User: This nanobody is designed against a DsrE family protein from a Micrarchaeota archaeon. How does the starting design sit on it?

Target: MAKMTVVIGSNEPEKAWNAFRFANLALEKKDSVTVFLMNSGVECLVDTGKFNVKTLSEKFESGGGKVLVCGTCIKSRNMDKVCDISNMETFYNLLMESDKPVYF

Starting nanobody: QVQLVESGGGLVQAGGSLRLSCAASGSIDYILAAGWYRQAPGKQRELVAAISSRDTTHYADSVKGRFTISRDNAKNTVYLQMNSLKPGDTAVYYCNLAAVIDFEVRFYWGQGTQVTVSS

Here is the predicted structure of the unmutated complex.
Amino acid sequence: MAKMTVVIGSNEPEKAWNAFRFANLALEKKDSVTVFLMNSGVECLVDTGKFNVKTLSEKFESGGGKVLVCGTCIKSRNMDKVCDISNMETFYNLLMESDKPVYF
Amino acid sequence: QVQLVESGGGLVQAGGSLRLSCAASGSIDYILAAGWYRQAPGKQRELVAAISSRDTTHYADSVKGRFTISRDNAKNTVYLQMNSLKPGDTAVYYCNLAAVIDFEVRFYWGQGTQVTVSS
Repeated sequence: MAKMTVVIGSNEPEKAWNAFRFANLALEKKDSVTVFLMNSGVECLVDTGKFNVKTLSEKFESGGGKVLVCGTCIKSRNMDKVCDISNMETFYNLLMESDKPVYF
Repeated sequence: QVQLVESGGGLVQAGGSLRLSCAASGSIDYILAAGWYRQAPGKQRELVAAISSRDTTHYADSVKGRFTISRDNAKNTVYLQMNSLKPGDTAVYYCNLAAVIDFEVRFYWGQGTQVTVSS
């Protein structure tokens, strides 16, 4: 049983889709899994028909996974009310506590 | 607690229009993505339209050019404008939101609203 962090750093549907497929597999393996969305990756939770990332991420959350977002990355894109400091400290602590950080 | 309230469904003649609304009540910080899905009797639920936080849209082929998804972030509301309705559009329509609360993504479904298109 490992503590895994999966980072999604870009809004590329196939990458995000595979990231959540992998994250769901890790949950099935009884790992503790957190997905962290940053950069344009905060935009990735969309079903397109071909790559249904929102559906997979909902499955991941219902399976006990946690999806966290970079607040600064959201603020810079169209949401102007988010605290910056806790996001960077949260990301640092998440990675420092992880056994297996994976970047997509 | 967050609840989604769908409205705007009903009975309409073929060729008519309806506007569905999906309003989130409660405290959410952002809507990252939204979608409208529909399920007709005996069929699987299917994606109708999706919209991202950057207003990039996707549509099922069967509704392209007739349906438009939009959102109003100030009201935490997502809309589906349905024009040129056909009997084949008859279904229960569900909205789904991917929303942020305290930097965590949560997923919410509406209870569904019936759309019936008569010939």

Expert: Every structure and outcome here is a computed prediction, not a laboratory measurement. Numbering runs sequentially along each chain, without an antibody scheme.

The binder's CDR3 lies along a target strand, with Phe103 and Val105 making backbone hydrogen bonds to target Val69 and Val67. Binder Phe107 rests against a helix bearing Lys54, Ser57, Glu58 and Glu61. CDR1 meets the hydrophobic target residues Leu45, Ile74 and Met79, while CDR2 reaches Glu43 and Thr48. From the framework, Tyr37 and Trp109 hydrogen-bond to target Asp47 and Glu58.

User: Is the mutant Arg54→Tyr/His58→Asn/Phe107→Pro expected to increase affinity?

Expert: No, a large decrease is expected, so the start remains the working design. Tyr54 keeps arginine's contact with target Glu43 and adds Val42 and Met79, but Asn58 only grazes Thr48, where histidine rested. Pro107 retains just Glu58 from phenylalanine's broad footprint. That loss is a plausible cause, though the replacements cannot be judged separately.

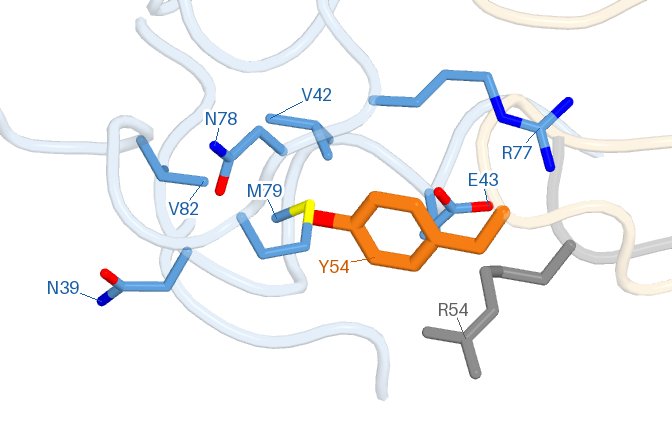
Arg54→Tyr near target Val42, Glu43 and Met79, with the old side chain gray, the new one orange and target residues blue. The close-ups each come from a single predicted structure, whose polar contacts are dashed; only those that persist from model to model count as bonds in the text.

User: Would Ala33→Trp in CDR1 be expected to raise or lower binding?

Expert: It is expected to lower it. Alanine sits against target Leu45, whereas tryptophan reaches Val46 and Lys54. Binder Tyr37 loses its hydrogen bond to Asp47, and binder Leu47 leaves Asp47 and Thr48. The bulky ring seems to push the neighboring framework away.

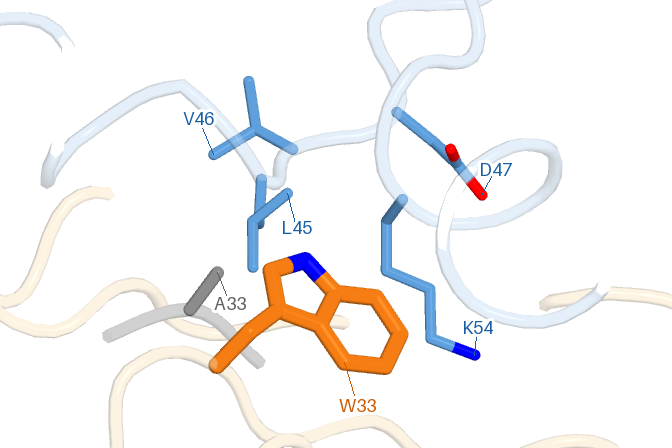
Ala33→Trp among target Leu45, Val46, Asp47 and Lys54.

User: Does Tyr30→Arg weaken the modelled interaction?

Expert: No, the modelled interaction is essentially unaffected. Tyrosine touches target Ile74 and Met79, and arginine keeps only Ile74, so the Met79 contact appears dispensable. With no gain, Tyr30 stays.

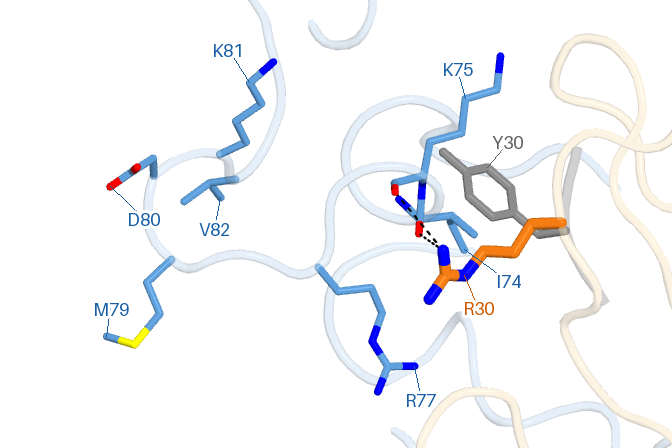
Tyr30→Arg beside target Ile74 and Met79.

User: Is Tyr30→Phe/Ala34→Trp/Val105→Ile predicted to increase affinity?

Expert: No, a steep drop is expected, and the mutant cannot be placed reliably on the target. In the working design, Tyr30 meets target Ile74 and Met79, Ala34 skims Lys54, and Val105 fits against Leu45 and Val67. Tryptophan is the most drastic change in size, but without a trustworthy structure the cause stays open.

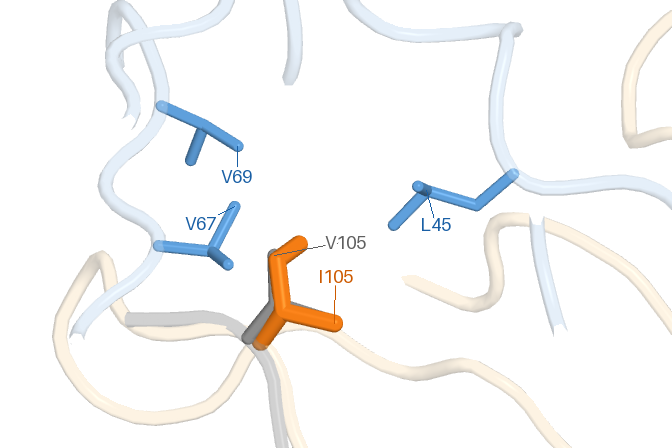
Val105→Ile near target Leu45, Val67 and Val69.

User: Which way would Leu32→Lys be expected to move binding?

Expert: Sharply down, the prediction says, again with no dependable binding position. Leucine lies against target Ile74 in a largely nonpolar area. Burying a charged amine there would be costly, which may explain the result.

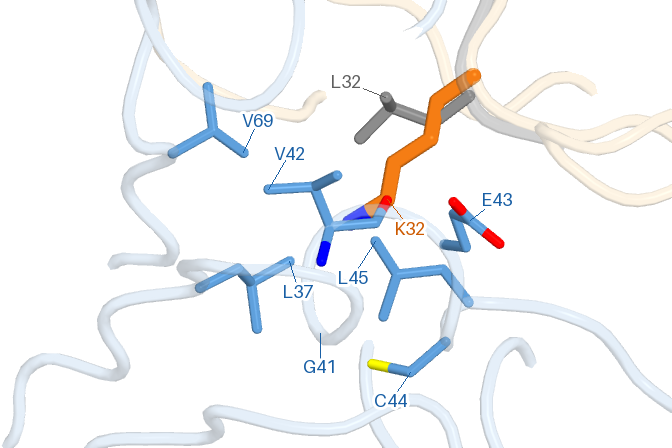
Leu32→Lys laid onto the working design's pose, near target Leu37, Val42, Leu45 and Val69.

User: Does Ser53→Val in CDR2 weaken the computed interaction?

Expert: No, the interaction is predicted to tighten, and this mutant becomes the working design. Serine only brushes target Glu43 and Asn78, while valine nestles against Val42, Glu43 and Met79. A compact nonpolar side chain apparently covers surface that serine left unused.

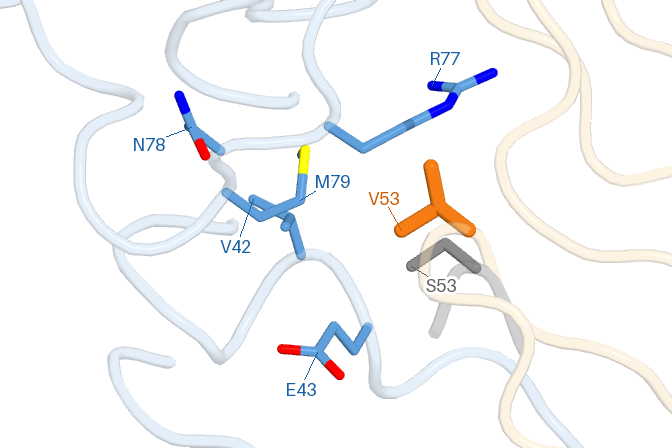
Ser53→Val beside target Val42, Glu43, Asn78 and Met79.

User: Is Arg54→Thr/Glu104→Val/Phe107→His expected to increase affinity over that?

Expert: Yes, an increase is expected, and all three join Val53 in the working design. With Val53 present, Arg54 forms salt bridges to target Glu43 and Asp80. Threonine trades these for a hydrogen bond to Glu43 and contact with Arg77, without bringing a like charge near it. Val104 touches target Lys66 and Leu68 as glutamate did, and its branched shape suits a strand.

His107 gives up Leu45 but stays against Lys54, Ser57 and Glu58 and gains hydrogen bonding to Glu61, a sensible match for a polar helix face. Binder Val53 loses Val42. No single replacement can be credited with the gain.

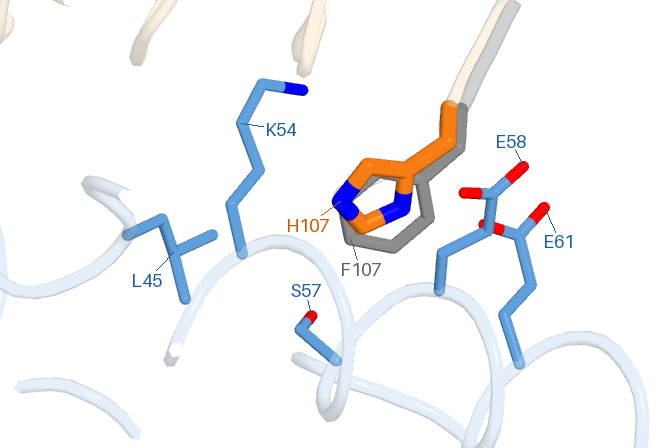
Phe107→His against target Lys54, Ser57, Glu58 and Glu61.

User: Relative to the working design, would Phe103→Lys be expected to raise or lower binding?

Expert: It is predicted to lower it. The ring now covers target Gly71, Cys83, Ile85 and Asn87. Lysine keeps the backbone bond to Val69 and finds a hydrogen bond to Thr90, but abandons that patch, and binder Thr54 slips off Arg77. The new polar contact seems a poor trade for the ring's coverage.

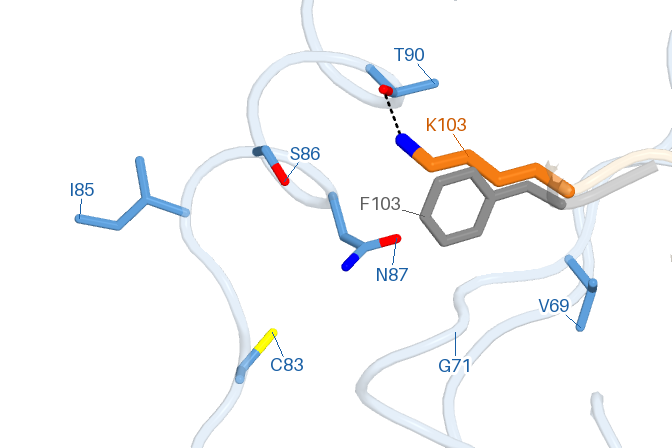
Phe103→Lys near target Val69, Cys83, Ile85, Asn87 and Thr90.

User: Does Phe103→Gly weaken the modelled interaction?

Expert: Yes, it is predicted to weaken. The backbone bond to target Val69 survives, but the ring's contacts vanish, and a new one between binder Asp29 and target Cys83 does not compensate. Since both glycine and lysine fall short, the ring itself probably matters.

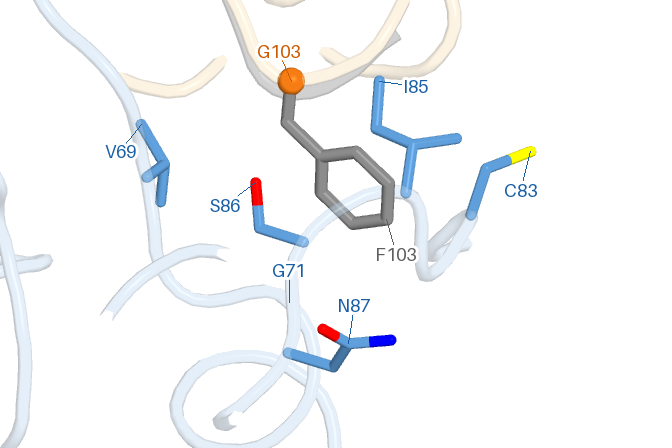
Phe103→Gly near target Val69, Gly71, Cys83, Ile85 and Asn87.

User: Is higher affinity expected from Phe103→Ile/Val104→Met/His107→Lys?

Expert: No, much lower affinity is expected. Ile103 keeps the backbone bond but turns to target Leu68 and Thr90, vacating the ring's patch. Met104 holds Leu68 and loses Lys66. Lys107 forms a salt bridge with Glu61 but leaves Lys54. Binder Leu32, Leu47 and Val53 also lose contacts, though others form around target Val46. The result fits the apparent need for Phe103, but any of the replacements could contribute.

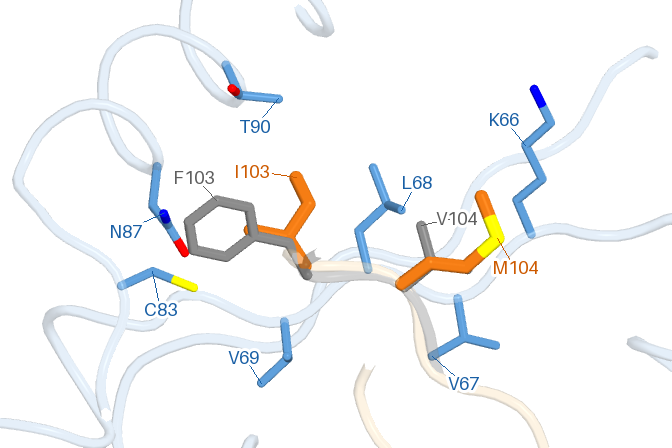
Phe103→Ile/Val104→Met near target Lys66, Leu68, Val69 and Thr90.

User: Would Leu32→Phe/Ala33→Leu/Gly35→His be predicted to raise or lower binding?

Expert: It is expected to lower it greatly, and no credible arrangement of the complex emerges. In the working design, Leu32 and Ala33 both touch target Leu45, and Gly35 lies just within reach of Lys54. Every replacement adds bulk, so crowding is a reasonable guess, in line with Ala33→Trp.

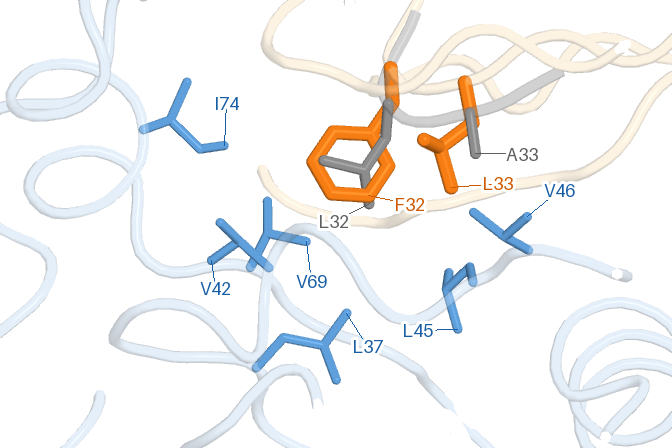
Leu32→Phe/Ala33→Leu near target Val42, Leu45, Val46 and Ile74.

User: Does Thr56→Gly/Arg106→Asp/His107→Lys weaken the computed interaction?

Expert: Yes, it weakens severely in the prediction. Gly56 drops threonine's faint contact with target Glu43. Arg106 by now only skirts Glu61, but aspartate puts a negative charge beside that glutamate. Lys107 again bridges to Glu61 and leaves Lys54, this time also reaching Leu45 and hydrogen-bonding to Ser57. Binder Leu32 and Val53 lose their contacts. Repulsion may contribute, but Lys107 appears in both this mutant and an earlier one predicted to be much weaker, so it is also suspect.

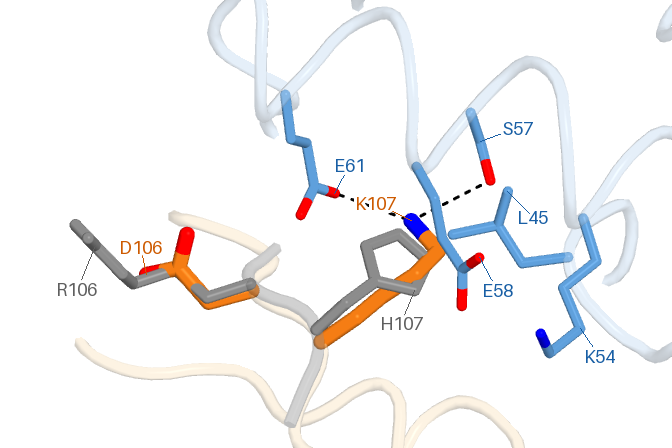
Arg106→Asp/His107→Lys beside target Lys54, Ser57, Glu58 and Glu61.

User: Is Leu97→Gln in CDR3 expected to increase affinity?

Expert: No, no real change is expected, and Leu97 stays. Leucine hardly reaches target Lys54, and glutamine makes no lasting contact. Binder Asn96 loses its hydrogen bond to Lys54, while Tyr37 gains contact with that lysine and Ala50 with Val46. Position 97 seems peripheral.

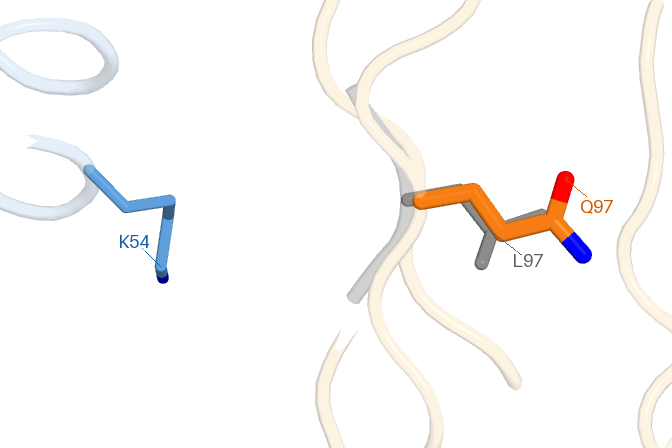
Leu97→Gln near target Lys54.

User: Would Val53→Ile be expected to raise or lower binding?

Expert: Neither; it is predicted to leave binding about unchanged, so valine is kept. Valine now touches target Glu43 and Ile74, and isoleucine touches Glu43 and Asn78. Either branched nonpolar side chain seems adequate, with no benefit from the extra carbon.

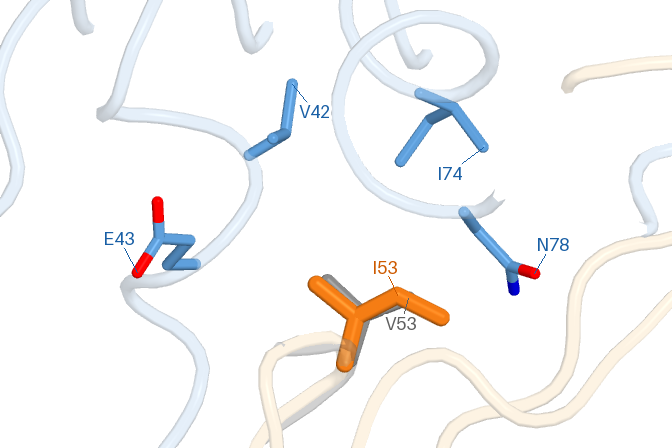
Val53→Ile near target Glu43, Ile74 and Asn78.

User: Does Asn96→Glu weaken the predicted interaction?

Expert: No, the computed interaction is about the same, and Asn96 is retained. Glutamate lies against target Lys54 without asparagine's hydrogen bond or any salt bridge, and binder Tyr37 also comes to touch that lysine. As with Leu97→Gln, the hydrogen bond looks expendable.

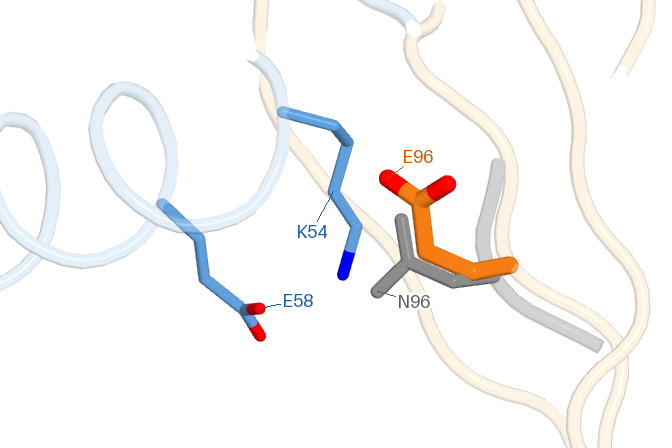
Asn96→Glu beside target Lys54 and Glu58.

User: Is Asn96→Arg expected to increase affinity?

Expert: No, a large decrease is expected. Arginine exchanges the hydrogen bond to target Lys54 for one to the Leu45 backbone and a salt bridge with Glu58. However, binder Leu32 separates from Leu45, and Val53 from Ile74. Since glutamate is tolerated, arginine's greater length or its positive charge against Lys54 may be unsettling those nonpolar contacts.

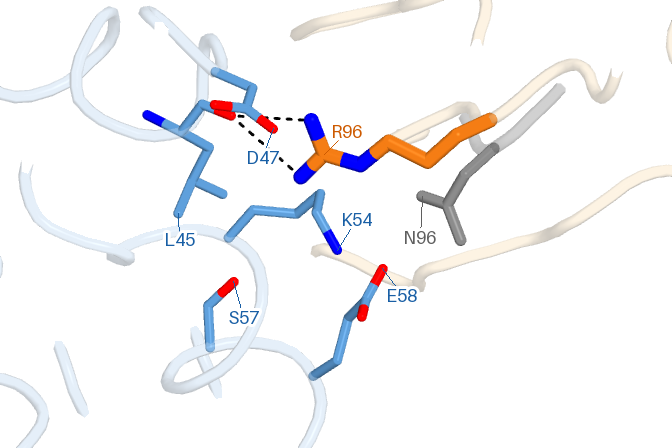
Asn96→Arg among target Leu45, Lys54 and Glu58.

User: Which design comes out best overall?

Expert: The working design, carrying Ser53→Val/Arg54→Thr/Glu104→Val/Phe107→His. It is predicted to bind far better than the start, with a confidently modelled interface.

Final nanobody: QVQLVESGGGLVQAGGSLRLSCAASGSIDYILAAGWYRQAPGKQRELVAAISVTDTTHYADSVKGRFTISRDNAKNTVYLQMNSLKPGDTAVYYCNLAAVIDFVVRHYWGQGTQVTVSS

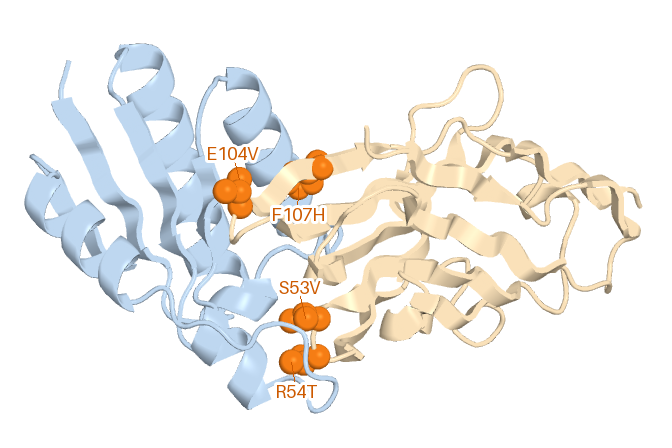
The final complex, with the target pale blue, the binder pale orange and side chains that differ from the start as orange spheres.

User: What does this target want from a binder?

Expert: The predictions favor a CDR3 whose backbone pairs with target Val67 and Val69 through binder positions 105 and 103, with phenylalanine at 103 covering Gly71, Cys83, Ile85 and Asn87. They favor leucine at 32 and a small residue at 33 against target Leu45, and valine or isoleucine at 53 beside Glu43. Thr54, Val104 and His107 are favored as a set, with threonine and histidine hydrogen-bonding to target Glu43 and Glu61. Framework Tyr37 and Trp109 add bonds to Asp47 and Glu58, though neither is varied here.

Binder positions 30 and 97 show some tolerance, and 96 accepts asparagine or glutamate. The predictions argue against added bulk at 33, lysine at 32, arginine at 96 and removing the ring at 103. Proline or lysine at 107 and aspartate at 106 are doubtful, though seen only in combinations. On this target, a new salt bridge or hydrogen bond is not predicted to pay off when the surrounding nonpolar fit is lost.